# Fitting a minibinder to an archaeal NUDIX hydrolase

How does a small helical protein grip a surface where aromatic rings lie among charged side chains and exposed backbone? Covering the rings can be favorable, but polar groups stripped of water need new partners. That was the problem at this site on a NUDIX hydrolase from a Thermoprotei archaeon.

The target: MDREYLPSMSIEQAFLPNGRKVEVRVVRHPGAVAILPVFNDRRLILLRQYRPTINRWLVEIPAGTLKPGETPEDCARRELLEETGYEAEELTKLLEVYLAPGYSDELLHVFIAKGLRFKGASPRLDEVIETMTIELSEALEMVARNEIRDAKTIAALLYLASFQRQL

The starting binder, 74 residues long: GRLVFRSPFPADKVLSEDDFHILLQRAVQFMRRSEGRRADGREFAERFFAAVRAAGGRMTGAEAERVANRLLNQ

The predicted pose of the binder on its target:
Amino acid sequence: MDREYLPSMSIEQAFLPNGRKVEVRVVRHPGAVAILPVFNDRRLILLRQYRPTINRWLVEIPAGTLKPGETPEDCARRELLEETGYEAEELTKLLEVYLAPGYSDELLHVFIAKGLRFKGASPRLDEVIETMTIELSEALEMVARNEIRDAKTIAALLYLASFQRQL
Amino acid sequence: GRLVFRSPFPADKVLSEDDFHILLQRAVQFMRRSEGRRADGREFAERFFAAVRAAGGRMTGAEAERVANRLLNQ
């Protein structure tokens, strides 16, 4: 693949539930995955990733956009390997979220990845990515201090901490 | 020059399987920063785990650090 898949913007007509017709400016998106990689002792893999749209480094879980014909599960395995060098024995769907439904139809499929094994290969590094391994409790403290500001990462961490007791 | 990697674990800690993967990832990241992003992390990982198996699957942080440094300087 010698180019990236980019979202496209369009102006569309839509009907509201009350029958009113409106114009929407929408970024159509093929869908995305995000992966929360968890070791057996509940240490996590997170990334520091530069985001040019806001000119900032963010702490994020690994994530990426679906390719044509790719299932969310296959995409999640590919993105985890490409961004961290890890394979996982088990992927489990954690939740699905609309990231910004006011202007995009992007649906994000969020997975937990367990049974992590480092394989070393990360052949496509187009950006400076630093992986970090941190305990869940430390990650939650970062959320509480607003040191993690990426919405999908916050959602995944809090969902894990609140609803997933069997990790 | 000669590379010097430092384990993230205490020297006397007996490493779990997860610890081996974490140490290995840190060593590969160190290698790439020192020798360039195209250094072969897969081959390094395979050799590292071969050494862990040869040691019976049990190493301290100090032992794993020594193995990693041996591999980095080959």
């Amino acid at each position: 693949m010698d180019r990236e898949y980019l979202p496209s913007m369009s102006i569309e007509q839509a009907f509201l539930p009350n029958g009113r017709k409106v114009e929407v400016r929408v970024v159509r998106h093929p869908g995305a995955v995000a992966i929360l990689p968890v070791f057996n002792d509940r240490r996590l893999i997170l990334l520091r990733q530069y985001r040019p749209t806001i000119n900032r480094w963010l702490v994020e879980i690994p994530a990426g956009t679906l390719k044509p014909g790719e299932t969310p599960e296959d995409c999640a395995r590919r993105e985890l390997l490409e961004e961290t060098g890890y394979e996982a024995e088990e992927l489990t769907k954690l939740l699905e979220v609309y990231l910004a439904p006011g202007y995009s139809d992007e649906l994000l499929h969020v997975f937990i990845a367990k049974g992590l094994r480092f394989k070393g290969a990360s052949p496509r590094l187009d950006e400076v990515i630093e992986t970090m391994t941190i305990e869940l409790s430390e990650a939650l403290e970062m959320v509480a201090r607003n040191e993690i500001r990426d919405a999908k990462t916050i959602a995944a961490l809090l969902y894990l901490a609140s609803f997933q007791r069997q990790l | 020059g000669r590379l010097v990697f430092r384990s993230p674990f205490p020297a006397d800690k007996v490493l779990s399987e997860d610890d081996f993967h974490i140490l290995l990832q840190r060593a590969v990241q160190f290698m790439r920063r020192s020798e360039g992003r195209r250094a072969d992390g897969r081959e390094f990982a395979e050799r590292f785990f071969a050494a862990v198996r040869a040691a019976g699957g049990r190493m301290t942080g100090a032992e794993a650090e020594r193995v990693a440094n041996r591999l980095l300087n080959q």

All structures here were predicted by computer, and all outcomes were calculated from their interfaces, not measured.

The binder's first helix lay across target strands bearing Phe39, Arg43, Tyr86, Phe118 and Thr131. Each variant made several swaps in the parent, the best binder up to that point.

## Leucine 24 to glutamine, glutamine 25 to glutamate, arginine 32 to methionine

On the first helix, Leu24 rested against target Phe118, Gln25 hydrogen-bonded to target Thr131 and the Thr84 backbone, and Arg32 bonded to the target's Gly120 backbone. The variant ranked far lower, with no reliable placement. Added polarity beside Phe118 may have contributed, but the swaps could not be separated.

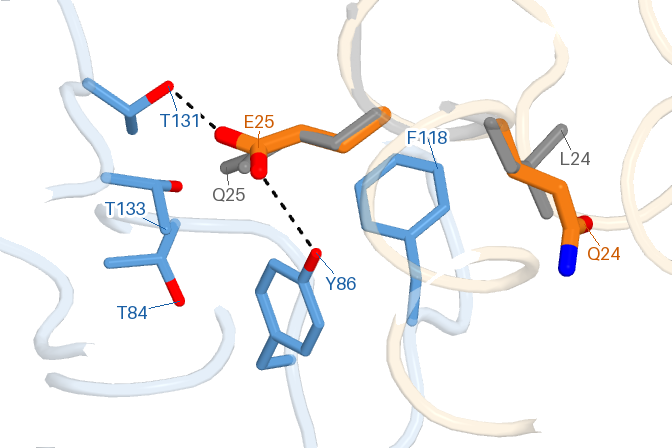
Glutamine 25 to glutamate and leucine 24 to glutamine, old side chains gray and new orange, with target residues including Tyr86 and Phe118 in blue. Here and below, any dashes link polar atoms that lie close in one sampled model; a bond that most other predictions lack is treated as absent in the text.

## Isoleucine 22 to methionine, leucine 24 to glutamate, alanine 45 to serine

Binder Ile22 nestled against target Phe39, Arg43 and Thr133, while Leu24 met Phe118, which the second helix's Ala45 grazed. This variant was predicted to bind far worse and could not be placed confidently. Plausibly, flexible methionine fitted poorly, or glutamate was costly to bury against a ring.

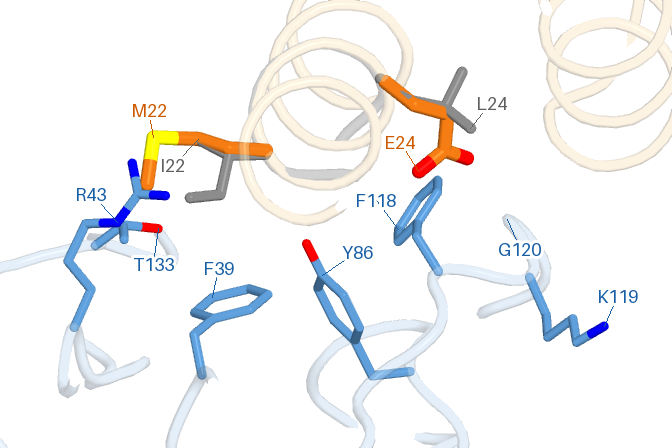
Isoleucine 22 to methionine and leucine 24 to glutamate, overlaid on the parent's pose near target Phe39 and Phe118.

## Leucine 24 to alanine, glutamine 25 to asparagine

Both swaps shortened binder side chains that touched target Phe118. The variant outperformed the start in silico and became the parent.

Ala24 still touched the ring. Asn25 lost the bond to target Thr84 but kept Tyr86, Phe118 and the Thr131 bond. Binder Gln29 gained a bond to Thr131's backbone, and Ala45 settled against target Phe118 and Lys119. Smaller side chains perhaps let the binder sit closer.

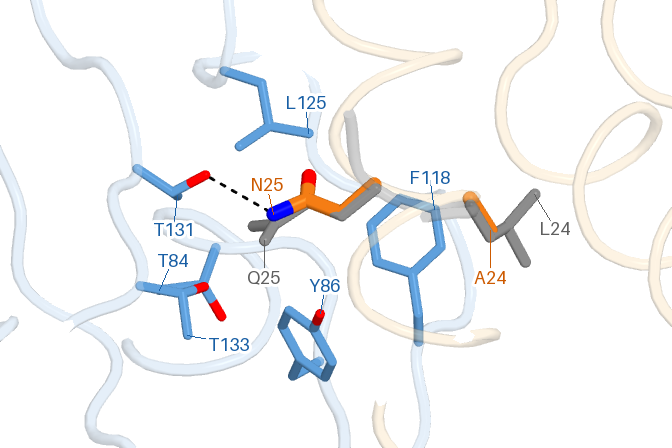
Glutamine 25 to asparagine and leucine 24 to alanine, with target Tyr86, Phe118 and Thr131.

## Arginine 42 to glutamate, phenylalanine 49 to histidine

On the second helix, Arg42 skimmed the target's Lys119–Ala121 loop, and Phe49 brushed Phe118. The pair was computed to be unfavorable. Glu42 nevertheless gained a backbone-to-backbone hydrogen bond with target Gly120, and His49 bonded to Phe118's backbone, so the contacts did not explain the decline.

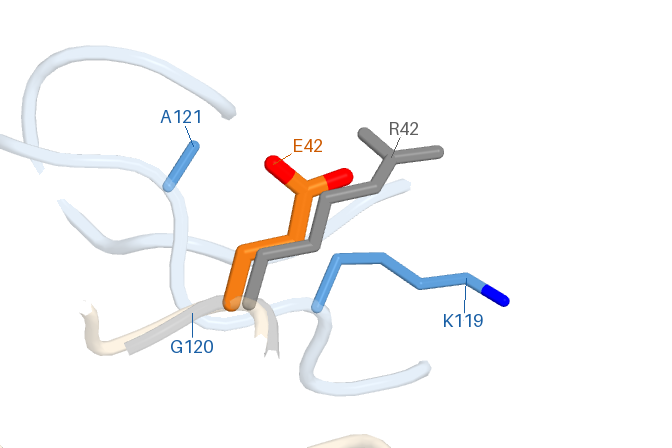
Arginine 42 to glutamate, beside target Lys119, Gly120 and Ala121.

## Valine 28 to phenylalanine, glutamine 29 to leucine, phenylalanine 49 to glutamine

Binder Val28 leaned on target Phe118, Phe49 grazed it, and Gln29 hydrogen-bonded to Thr131. These swaps were expected to reduce affinity. Phe28 and Leu29 reached target Leu125, but Gln49 found no steady partner, Ala24 left Phe118, and positions 25 and 29 lost their Thr131 bonds. Extra hydrophobic contact apparently could not compensate.

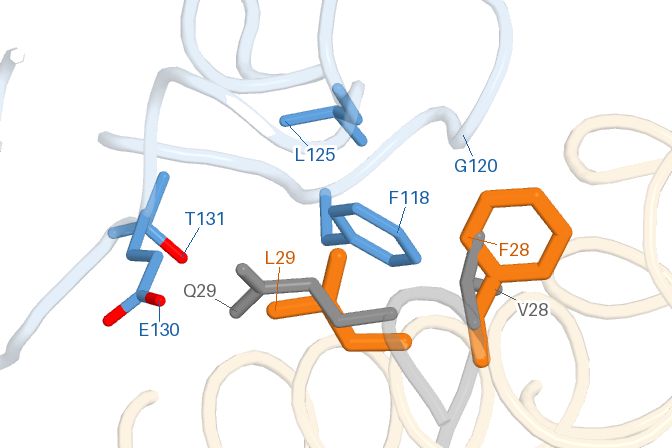
Glutamine 29 to leucine and valine 28 to phenylalanine, near target Phe118, Leu125 and Thr131.

## Phenylalanine 9 to tyrosine, aspartate 18 to tyrosine, isoleucine 22 to alanine

Phe9, in a binder loop, brushed target Arg43. Asp18 bonded to the target's Asn40 backbone and, with Ile22, covered Phe39. The variant underperformed badly in silico and adopted a different pose, with Tyr9 and Ala22 on target Arg28, and Tyr18 around Tyr5 and Pro30. Changing both Phe39 contacts probably removed an anchor.

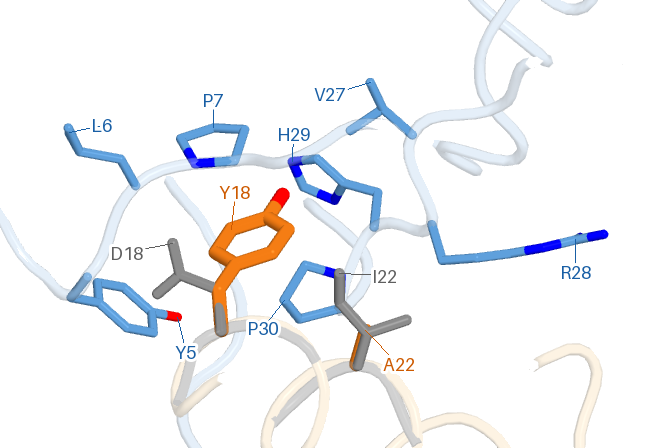
Aspartate 18 to tyrosine and isoleucine 22 to alanine near target Tyr5, Arg28 and Pro30, with the parent overlaid on the new pose.

## Asparagine 25 to histidine, glutamine 29 to lysine, arginine 42 to isoleucine

Binder Asn25 and Gln29 both bonded to target Thr131, while Arg42 skirted the Gly120 loop. Predicted binding was essentially unchanged, and the parent stayed. His25 bonded to target Tyr86 and Thr131, Lys29 kept both Thr131 bonds, and Ile42 met Gly120 and Ala121. Preserving the hydrogen bonds may explain the tolerance.

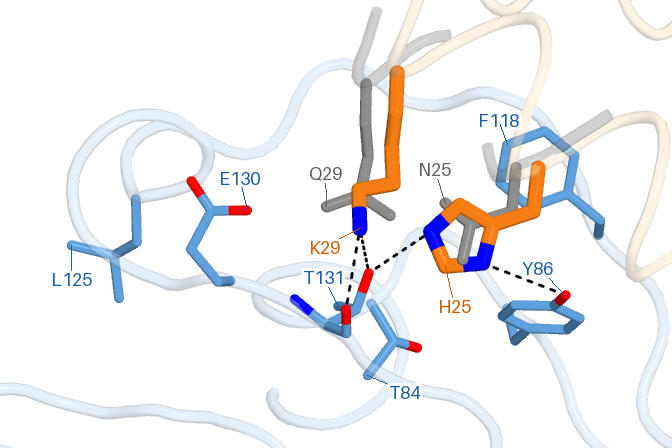
Asparagine 25 to histidine and glutamine 29 to lysine, with target Tyr86 and Thr131.

## Alanine 24 to glutamate, alanine 45 to glutamate, phenylalanine 49 to tyrosine

Both binder alanines sat against target Phe118, with Phe49 at its fringe. The ranking fell sharply, and no dependable pose emerged. Two carboxylates likely crowded a ring that methyl groups had suited.

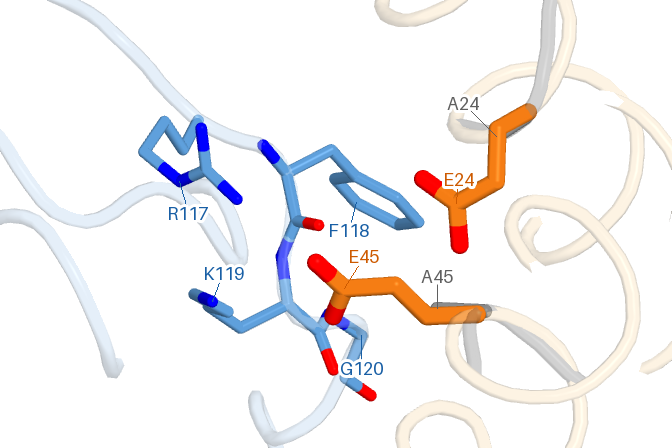
Alanines 24 and 45 to glutamate, overlaid on the parent's pose near target Phe118 and Lys119.

## Histidine 21 to asparagine, asparagine 25 to phenylalanine

His21, on the first helix, touched target Tyr86, Arg117 and Phe118, while Asn25 bonded to Thr131. The combination was computed to be strongly unfavorable. Asn21 kept that position's hydrogen bonds but stopped packing against Tyr86. Phe25 met both target rings yet could not bond to Thr131, and binder Gln29 lost its bond to that residue's backbone. Those polar losses were a plausible cause.

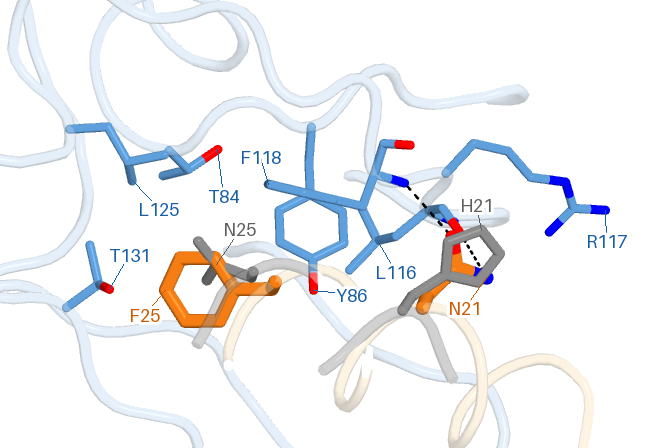
Histidine 21 to asparagine and asparagine 25 to phenylalanine, with target Tyr86, Phe118 and Thr131.

## Phenylalanine 9 to tyrosine, histidine 21 to asparagine, arginine 66 to alanine

Binder Phe9 scarcely reached target Arg43, His21 lay against Tyr86, Arg117 and Phe118, and the third helix's Arg66 had no lasting contact. Predicted to bind better, this variant became the parent.

Tyr9 hydrogen-bonded to target Arg43, Asn21 retained the bonds to Tyr86 and the Phe118 backbone, and Ala66 stayed uninvolved. Binder Asp18 gained packing and a backbone bond with target Asp41. The added hydroxyl may have helped, though no swap was isolated. Asn21's presence here also pointed to Phe25 as the previous variant's difficulty.

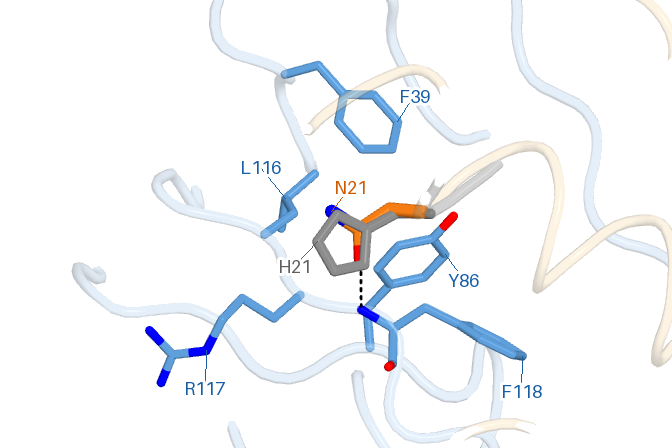
Histidine 21 to asparagine, among target Tyr86, Arg117 and Phe118.

## Isoleucine 22 to methionine, asparagine 25 to tyrosine, arginine 32 to methionine

Binder Ile22 covered target Phe39, Asn25 bonded to Thr131, and Arg32 now only skimmed the Gly120–Pro123 loop. The swaps were expected to reduce affinity greatly, and the binder's position became uncertain. The result echoed earlier variants carrying methionine at 22 or a large ring at 25, without singling out either.

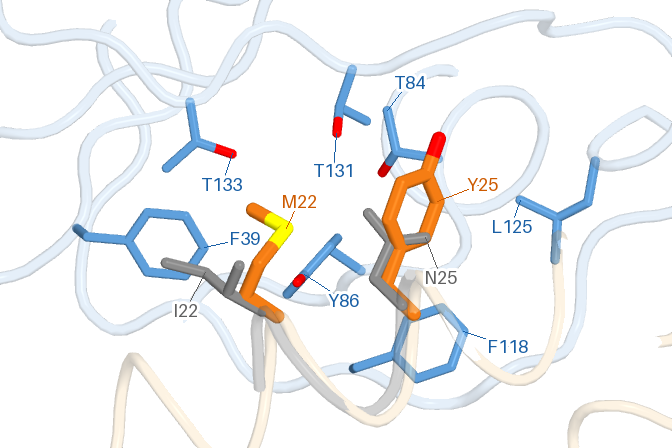
Asparagine 25 to tyrosine and isoleucine 22 to methionine, near target Phe39, Tyr86 and Thr131.

## Aspartate 18 to leucine, isoleucine 22 to tryptophan

Binder Asp18 bonded to the target backbone at Asn40 and Asp41, beside Ile22 on Phe39. This variant ranked far below its parent and found no convincing pose. Leucine's side chain could not make those bonds, and tryptophan was probably too bulky.

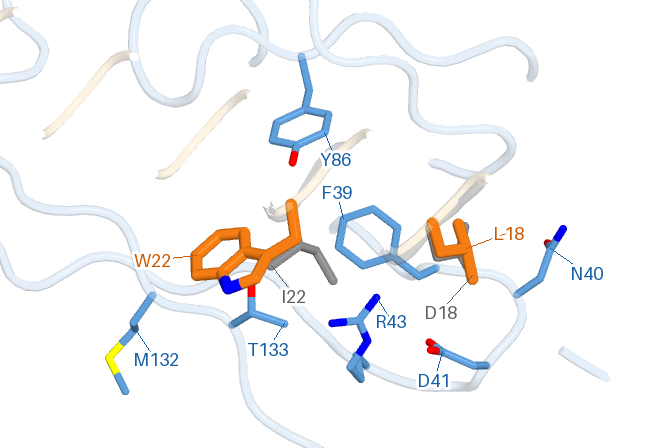
Aspartate 18 to leucine and isoleucine 22 to tryptophan, with target Phe39, Asn40 and Asp41.

## Tyrosine 9 to phenylalanine, asparagine 21 to glutamine, arginine 42 to glutamate

Binder Tyr9 bonded to target Arg43, Asn21 bonded to Tyr86 and Phe118, and Arg42 grazed the Gly120 loop. Binding was predicted to be much worse. Phe9 lost the Arg43 bond, Gln21 kept its bonds and added target Phe39, and Glu42 remained peripheral. The missing hydroxyl may have mattered, but the contacts hardly explained so large a drop.

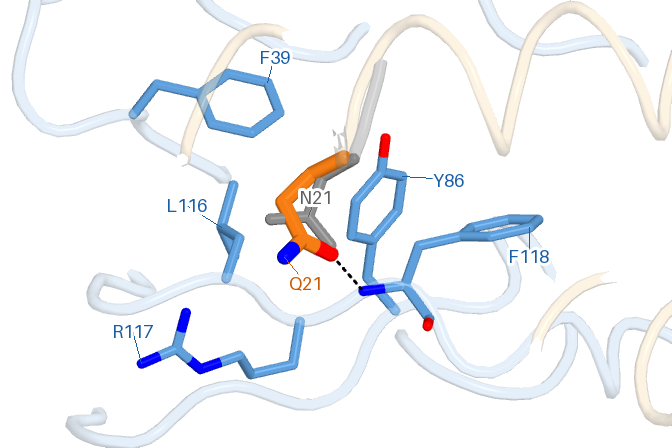
Asparagine 21 to glutamine, with target Phe39, Tyr86 and Phe118.

## Asparagine 25 to methionine, valine 28 to leucine

Both binder residues touched target Phe118, and Asn25 also bonded to Thr131. The variant underperformed in silico. Leu28 additionally reached target Gly120 and Leu125, but Met25 offered only packing, and Gln29 lost its bond to Thr131's backbone. Again, hydrophobic bulk seemed a poor exchange for hydrogen bonds.

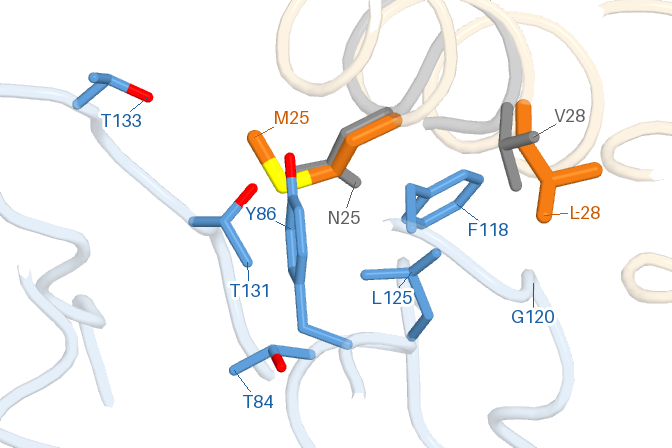
Asparagine 25 to methionine and valine 28 to leucine, near target Phe118, Leu125 and Thr131.

## Aspartate 19 to tyrosine, alanine 24 to aspartate

On the first helix, Asp19 formed a salt bridge with target Arg43, and Ala24 touched Phe118. These swaps were computed to be highly unfavorable, leaving no trustworthy pose. Removing the bridge, placing charge against the ring, or both could have been responsible.

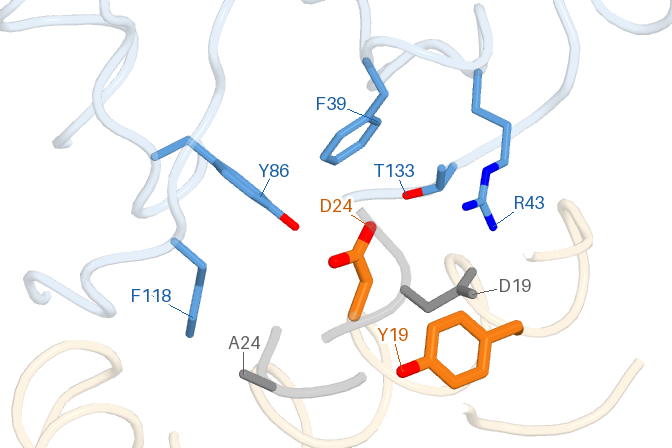
Aspartate 19 to tyrosine and alanine 24 to aspartate, overlaid on the parent's pose near target Arg43 and Phe118.

## What the predictions favored

The best design overall: GRLVFRSPYPADKVLSEDDFNILANRAVQFMRRSEGRRADGREFAERFFAAVRAAGGRMTGAEAEAVANRLLNQ

It carried five swaps: phenylalanine 9 to tyrosine, histidine 21 to asparagine, leucine 24 to alanine, glutamine 25 to asparagine and arginine 66 to alanine. It ranked far higher than the start, and its confidently predicted interface included a salt bridge from binder Arg33 to target Glu130.

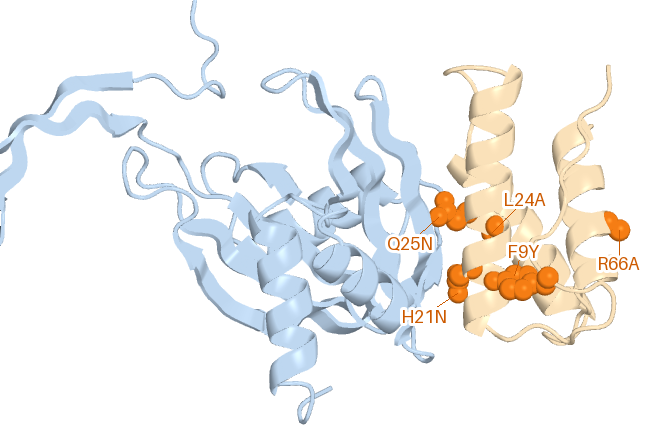
The final complex, with the target pale blue, the binder pale orange and side chains differing from the start as orange spheres.

Because swaps always came in groups, the preferences at single positions remained inferences. Around target Phe118, the predictions favored compact nonpolar binder residues, Ala24, Val28 and Ala45, with Asn21 bonding to the target backbone. At target Thr131, they favored hydrogen-bonding partners, Asn25 and Gln29, with histidine and lysine tolerated together. Around target Phe39 and Arg43, they favored branched Ile22 surrounded by polar contacts from Tyr9, Asp18 and Asp19.

The predictions disfavored variants that put carboxylates against Phe118, replaced Ile22 or either of those aspartates, or traded the Thr131 hydrogen bonds for hydrophobic bulk.